Designing a minibinder against a type I restriction-modification specificity domain

A surface made mostly of loops rich in serine and threonine poses an awkward chemical problem. Its hydroxyls and backbone groups are already well served by water, so a binder must replace the hydrogen bonds it displaces while accommodating the charged and hydrophobic side chains among them. The target here, a type I restriction-modification DNA specificity domain-containing protein from Bacillota, presented such a surface.

The target sequence, possibly one domain of the protein, was: MAKKKVTLSAEEKLELALVPEHEQPYAVPDNWIWTRLGEVTTVVGGGTPSTTIKEYYENGDIPWVSPSDLSCYNDIYISRGKKHITKLGLAKSSAKLLPKNTIMLSSRAPIGYVVIASNELCTNQGFKSFLPSSAYIPHYLYWYLKNNKQLLESYASGTTFLELSAKKAGLVEFPLAPLKEQTRIVNRIESLFAKLDKAASLCEVINKIDITKKAILAKAFRGELATNDPNDESAINLLKQGIN

The starting design, a 93-residue minibinder, was: MKYSEEDLKEFATFVYPKTDDLDDKQDRDFRKRMDKFAEDFMKNNPNASDSEFFKKLIEAVQEFAEELEEKGEDFGMTEEDFEELREMFEKKS

A model of the two together, with the target as the first chain:
């Protein structure tokens, strides 16, 4: 006797994709929604090919990124880490080839490194990655995750080594703005951060101002500030005036 | 959790980059072993200090590494790494 399949209407599917009001972290404009990351993209884990099989690594040209590649990394985009794997290594492991513009999130020790893939690549098991989606522009999700380390950690599990699973990463609340507004938000964030970075650079110059002033004064009283004119009347005449 | 979340993060941040090359099975086995160790330790030593916990956790990591070495496999931490790790946690309260 076959059981009938339960089919949800489009309206029922939509309602299940929304975060209930009492679970929403904060209010957003009326034309935004609160959803969960797993409702707008596919979350993909990584893998590590068997380390005892040299054919999985030797002469490999597929970039294979680990969280240690990001510990001192400051760019939004990454193209490769220290290591590569072969096509055989990729095929014989849990590693997944990720397309350009995938958002890569370190999912353990630490949770919270975020980068965007600039080309096809794969990762070890220390990442949970969010595939490109028509629901968001890459930089919008990048900045959201970059700003939400504490929220991401609240979904992590484990007794001694906390890790954010792909399933739990998909449950993370995500404030989805209209696509055009996502662009305006990203442009605004990056414009403001550029101004702040310039201000920070100028503050470093200010700290060196006393040293620079001393150097200028030293040059001045040597006649080395491009002020000397050999045709000017000799200063000995000033001394002669004071004698009389 | 009984022990400082920040201390556990510091411990994991030191250890995991050294173990990036564990394959999928080794990684699963390591994680299960460490979680079981911590659960058993807390159950059996409810009044232990953080320093005592981390000392024993480091010993458990080293034991796992030695078992891999006996099989001709590499855990990724040297004796110098283990000494540095012990020093980081020796004075935790």
């Amino acid at each position: 006797m076959a059981k009938k399949k339960v089919t949800l209407s489009a309206e029922e599917k939509l309602e299940l994709a929304l975060v209930p009001e009492h679970e929403q972290p904060y209010a957003v404009p009326d034309n935004w929604i609160w959803t969960r990351l797993g409702e707008v993209t596919t979350v993909v884990g990584g893998g590590t090919p068997s380390t005892t099989i040299k054919e999985y690594y030797e002469n490999g040209d597929i970039p294979w990124v680990s969280p240690s590649d990001l510990s001192c990394y400051n760019d939004i985009y990454i193209s490769r880490g220290k290591k590569h794997i072969t096509k055989l290594g990729l095929a014989k492991s849990s590693a997944k080839l990720l397309p350009k513009n995938t958002i890569m999130l370190s999912s353990r020790a630490p949770i919270g490194y975020v980068v965007i893939a600039s080309n096809e690549l794969c990762t070890n098991q220390g990442f949970k990655s969010f595939l490109p989606s028509s629901a968001y522009i890459p930089h919008y999700l990048y900045w959201y995750l970059k700003n939400n380390k504490q929220l991401l950690e609240s979904y992590a599990s484990g007794t001694t080594f906390l890790e954010l699973s792909a399933k739990k990463a998909g449950l993370v609340e995500f404030p989805l703005a209209p696509l055009k507004e996502q662009t305006r938000i990203v442009n605004r964030i990056e414009s403001l951060f550029a101004k702040l970075d310039k201000a920070a650079s100028l503050c470093e110059v200010i700290n060196k101002i006393d040293i620079t002033k001393k150097a200028i004064l030293a040059k001045a009283f040597r006649g080395e500030l491009a002020t000397n004119d050999p045709n000017d009347e000799s200063a000995i005449n000033l001394l002669k005036q004071g004698i009389n | 959790m009984k022990y400082s979340e920040e201390d556990l993060k510091e411990f994991a941040t030191f250890v995991y980059p050294k173990t990036d090359d564990l394959d999928d099975k080794q990684d699963r086995d390591f994680r299960k072993r460490m979680d079981k160790f911590a659960e058993d330790f807390m159950k059996n030593n409810p009044n232990a200090s953080d320093s005592e916990f981390f000392k024993k956790l480091i010993e458990a990591v080293q034991e796992f590494a030695e078992e891999l070495e006996e099989k001709g496999e590499d855990f990724g931490m040297t004796e110098e790494d283990f000494e540095e790790l012990r020093e980081m946690f020796e004075k935790k309260s």

All structures, and every verdict on whether an edit helped or hurt binding, came from computation rather than experiment. Each mutant was built from and compared with the working design, meaning the best design so far.

The first mutant carried Leu22→Arg, in a binder loop where the leucine's backbone hydrogen-bonded to target Gln125. It was a far poorer predicted binder, and the starting design was retained. No reliable bound arrangement emerged. Arginine can make the same backbone bond, so its long, charged side chain was the likely difficulty.

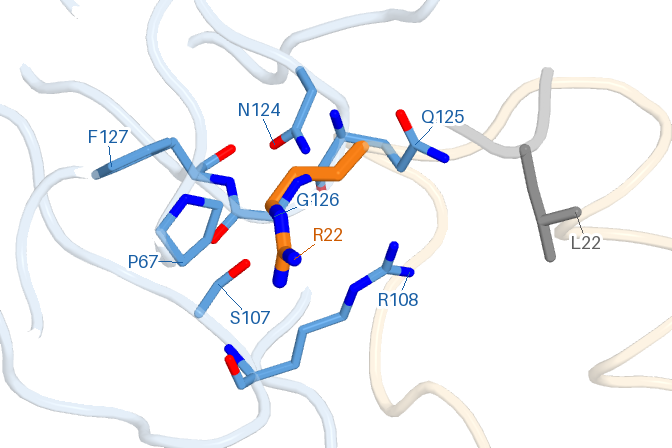
Leu22→Arg is overlaid on the earlier pose near target Arg108, Asn124 and Gln125, with the old side chain gray, the new one orange and target residues blue. Each close-up shows one of several predicted models, with close polar atoms joined by dashes; a bond that most other predictions lack is treated as absent in the text.

Asp35→Trp changed a residue in binder helix 2 that lay against target Thr159 and hydrogen-bonded to the Thr160 side chain and the backbone of both threonines. The edit was computed to be highly unfavorable, and the binder could no longer be placed with confidence. A bulky indole probably could not replace a small carboxylate that accepted hydrogen bonds from this loop.

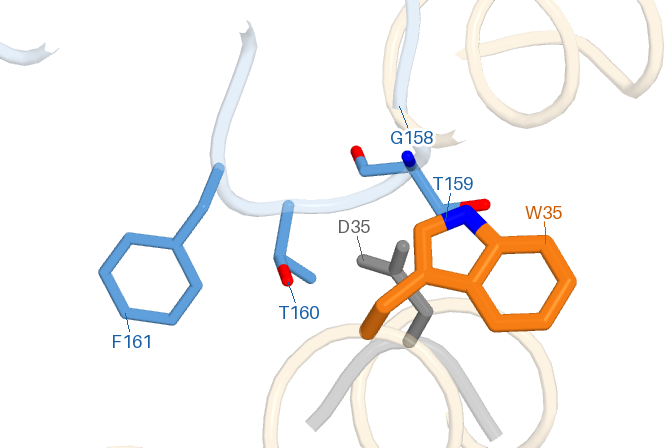
Asp35→Trp is overlaid on the earlier pose beside target Gly158 through Phe161.

One turn along, Glu39→Val replaced a glutamate that touched and hydrogen-bonded to target Thr159. This mutant was inferior by the score. Valine only grazed the threonine, presumably lacking both the reach and the polar tip to engage it.

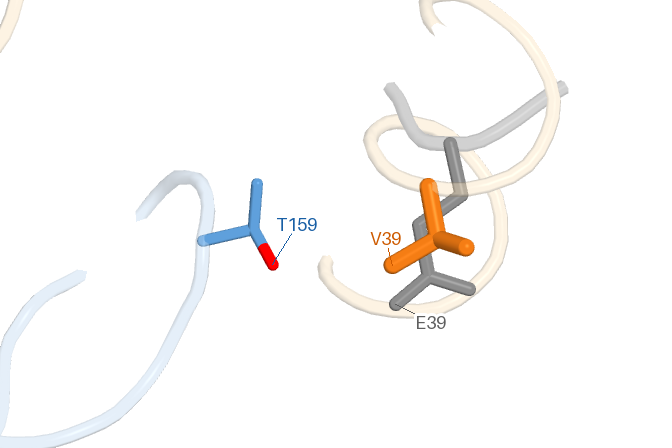
Glu39→Val is shown with target Thr159.

Asp35→Phe returned to the aspartate bonded to target Thr159 and Thr160. It was predicted to weaken binding greatly, and no dependable complex was obtained. Two aromatic replacements had now fared alike, suggesting a need for hydrogen-bond acceptors, small size or both.

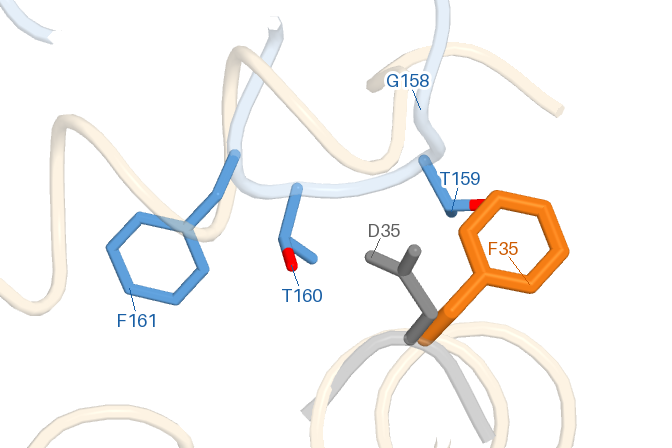
Asp35→Phe is superimposed on the earlier pose near target Thr159, Thr160 and Phe161.

In binder helix 1, Asp20→Glu lengthened a side chain that rested on target Ser66 and hydrogen-bonded to Ser66 and Ser68. The edit was computed to be favorable and entered the working design. Glutamate kept both bonds, added one to the Ser68 backbone and shifted its packing to Ser68, while binder Ala38 lost contact with target Thr160. The extra methylene probably let the same carboxylate sit better among the serines.

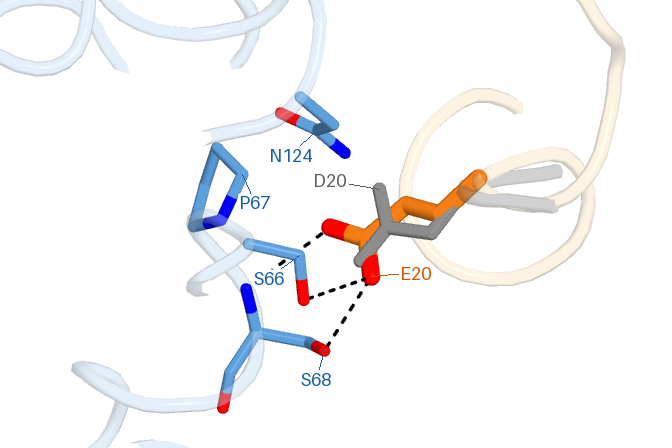
Asp20→Glu is shown with target Ser66, Pro67, Ser68 and Asn124.

The next mutant was Asp24→Lys/Leu57→Glu. Binder Asp24, in helix 2, had lain against target Gly47, Thr48 and Ser94, hydrogen-bonding to the latter two, while binder Leu57, in helix 3, had touched target Thr160. The pair was superior by the score, and both edits were carried forward. Lys24 merely brushed Ser94, whereas Glu57 kept the Thr160 packing and added a hydrogen bond.

Elsewhere, binder Phe11 and Ala12 gained contact with target Thr160, and binder Tyr16 bonded to the backbone of target Phe161. Binder Glu20, Asp23 and Asp35 lost packing against target Ser68, Ser50 and Thr159, respectively. A closer fit around Thr160 may have outweighed these losses, but neither edit could be credited alone.

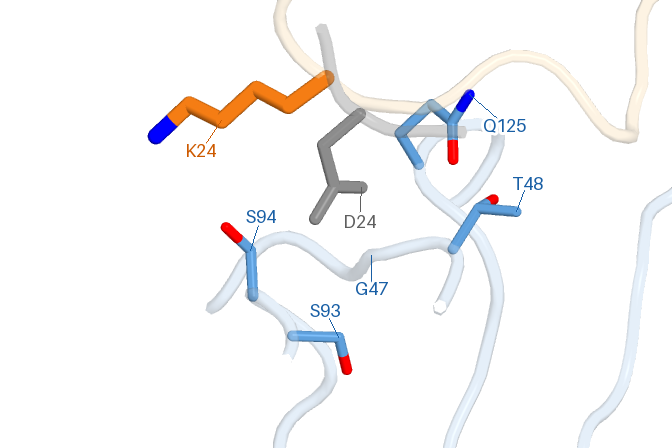
Asp24→Lys is shown with target Gly47, Thr48 and Ser94.

Arg31→Tyr replaced a helix 2 arginine that lay against target Glu163 and formed a salt bridge with it. The mutant was far inferior by the score and gave no trustworthy binding geometry. Neutral tyrosine could not pair with the glutamate's charge, and its rigid ring may also have fitted poorly.

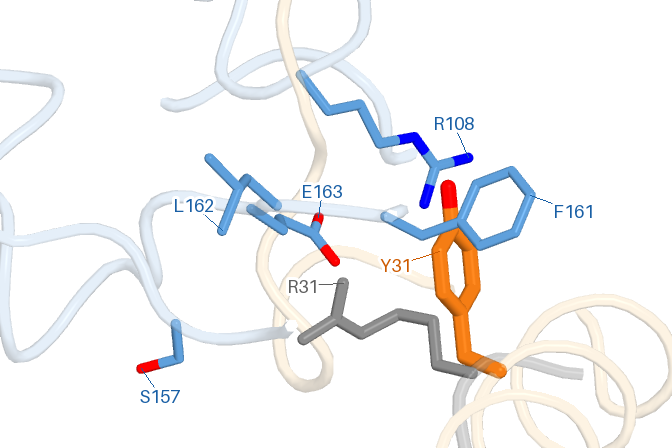
Arg31→Tyr is overlaid on the earlier pose near target Arg108, Phe161 and Glu163.

Lys24→Asp/Arg31→Tyr altered both the lysine that skimmed target Ser94 and the arginine paired with target Glu163. Binding was predicted to weaken sharply, and the binder's placement was again uncertain. Restoring the original aspartate evidently could not compensate for replacing Arg31.

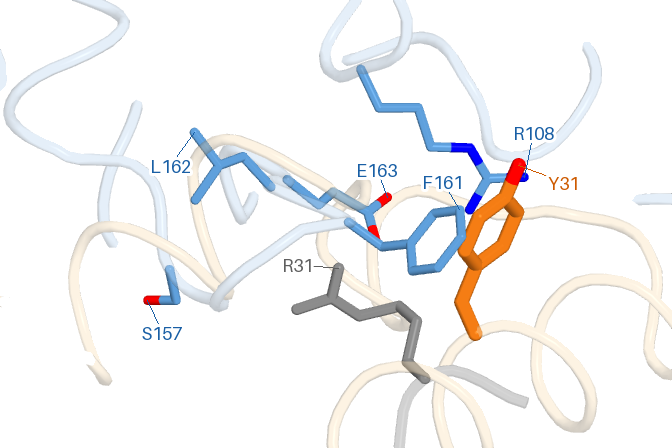
Arg31→Tyr from the double mutant is overlaid on the earlier pose near target Arg108, Leu162 and Glu163.

Tyr16→Asn shortened a helix 1 residue that nestled against target Arg108, Ala109 and Phe161 and hydrogen-bonded to the Phe161 backbone. The result was a much poorer predicted binder, with no convincing docked structure. Asparagine can form hydrogen bonds, but it probably lacked tyrosine's reach and broad packing face.

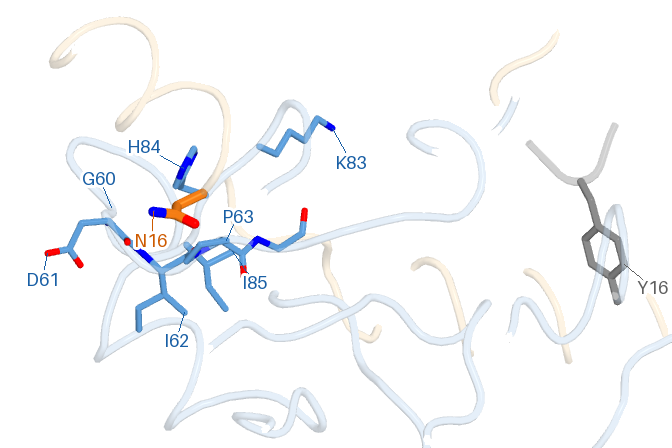
Tyr16→Asn is superimposed on the earlier pose, with target Gly60 through Trp64 and Lys83 through Ile85 drawn.

Also in helix 1, Lys9→Leu replaced the salt-bridge partner of target Glu153. This edit was computed to be strongly unfavorable. Leucine made no persistent contact with the target, suggesting that lysine's length and charge had helped secure this end of the helix.

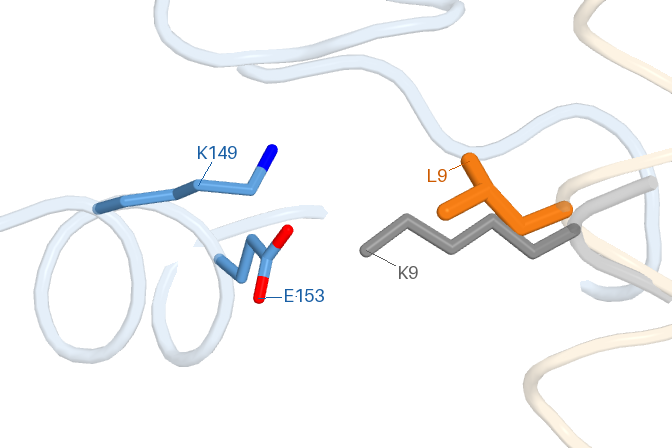
Lys9→Leu is shown with target Lys149 and Glu153.

Arg31→Phe revisited the arginine bridging to target Glu163. It was predicted to weaken binding severely, and the complex could not be modelled reliably. With or without a hydroxyl, an aromatic ring appeared to be no substitute for a flexible cation here.

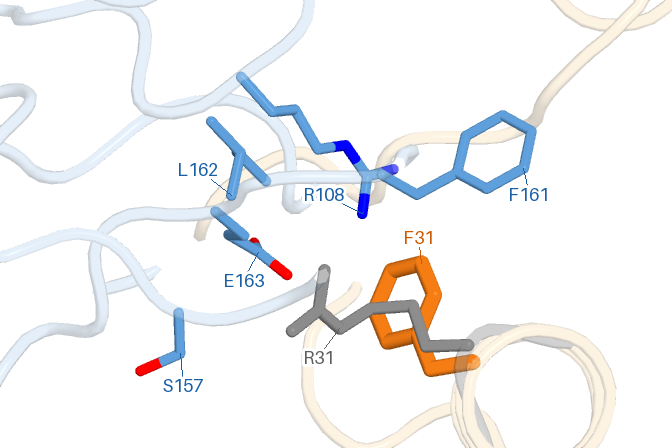
Arg31→Phe is overlaid on the earlier pose near target Arg108, Phe161 and Glu163.

Ala38→Gly removed a helix 2 methyl group that now rested on target Thr159. The mutant was inferior by the score. Glycine scarcely reached Thr159, binder Phe11 and Ala12 lost contact with target Thr160, and binder Glu20 lost a backbone hydrogen bond to target Thr48. Glycine may have loosened the helix as well as leaving a small gap.

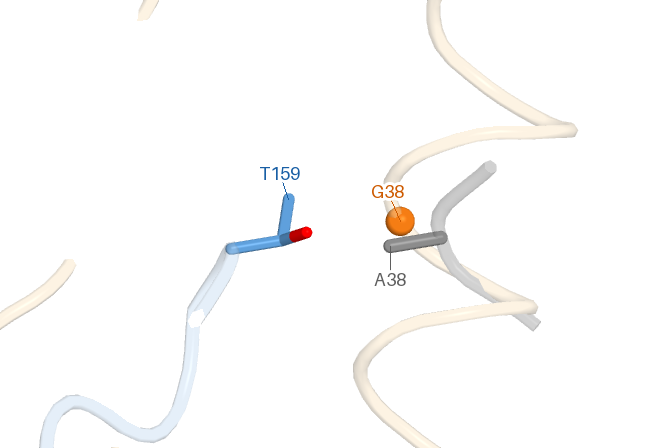
Ala38→Gly is shown with target Thr159.

Tyr3→Pro changed a loop residue near the binder's amino terminus that had no lasting contact with the target. The mutant was a better predicted binder and became the working design. Proline did not engage the target either, so the contacts did not explain the gain.

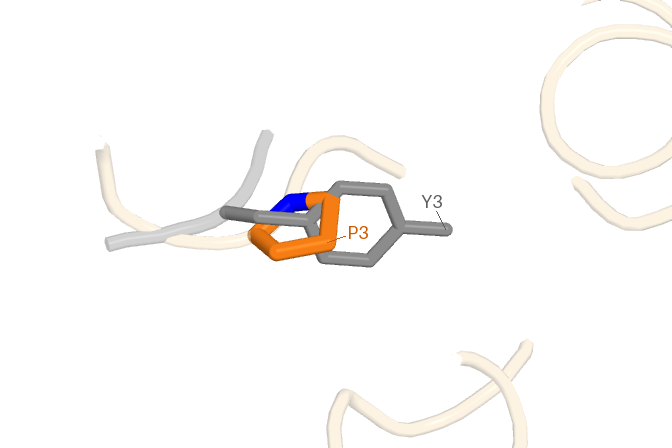
Tyr3→Pro is shown with no target residue near enough to draw.

In helix 3, Phe53→Trp enlarged a ring that lightly touched target Thr160. The edit was computed to be unfavorable. Tryptophan packed against Thr160, but binder Phe11 and Ala12 no longer did, so the larger ring may have won its contact by crowding out helix 1.

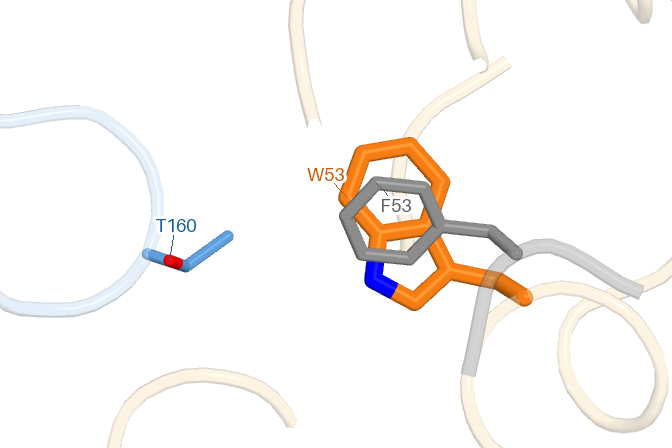
Phe53→Trp is shown with target Thr160.

Asp21→Ser altered a binder loop residue that touched target Thr51 and formed a salt bridge with target Lys83. It was predicted to strengthen binding and was kept. Serine gave up the bridge and only grazed target Thr48 and Thr51, but binder Asp27 gained a hydrogen bond to target Gln125. Perhaps the smaller, neutral residue let the neighboring segment settle in a way worth more than the ion pair.

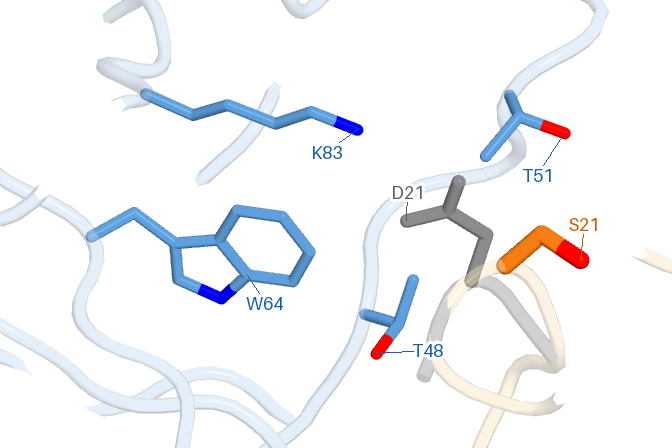
Asp21→Ser is shown with target Thr48, Thr51, Trp64 and Lys83.

The best design overall carried Tyr3→Pro/Asp20→Glu/Asp21→Ser/Asp24→Lys/Leu57→Glu. It was a far better predicted binder than the start, and its interface was modelled with confidence.

Its sequence was: MKPSEEDLKEFATFVYPKTESLDKKQDRDFRKRMDKFAEDFMKNNPNASDSEFFKKEIEAVQEFAEELEEKGEDFGMTEEDFEELREMFEKKS

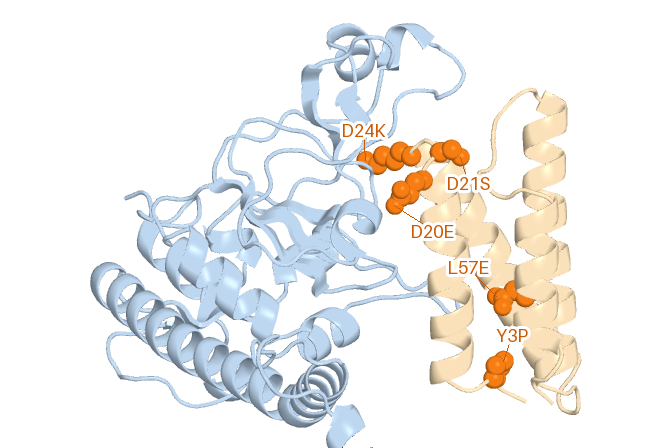
The final complex is shown with the target pale blue, the binder pale orange and the side chains that differ from the start as orange spheres.

Taken together, the predictions favored a hydrophobic pocket for target Phe161, surrounded by well-matched polar groups. Binder Phe11, Ala12, Val15, Tyr16, Phe30 and Met34 formed that pocket, with Tyr16 supplying both an aromatic face and hydrogen bonds to the target backbone. Around it, the favored binder residues were Glu20 for target Ser66 and Ser68, Asp35 for the target Thr159 backbone, Ala38 for packing on that threonine, and positively charged Arg31 for target Glu163. Binder Asp27, never edited, engaged target Arg108 and Gln125, and binder Glu57, tested only alongside Lys24, bonded to target Thr160. Binder Lys9 and Glu39 were preferred to hydrophobic replacements, although neither was among the final contacts, and serine at binder position 21 and proline at 3 were favored despite little or no contact.

The predictions disfavored aromatic rings at binder positions 31 and 35, arginine at 22, a short polar residue at 16, glycine at 38 and a larger ring at 53. On this surface, they generally rewarded polar side chains of suitable reach over added bulk.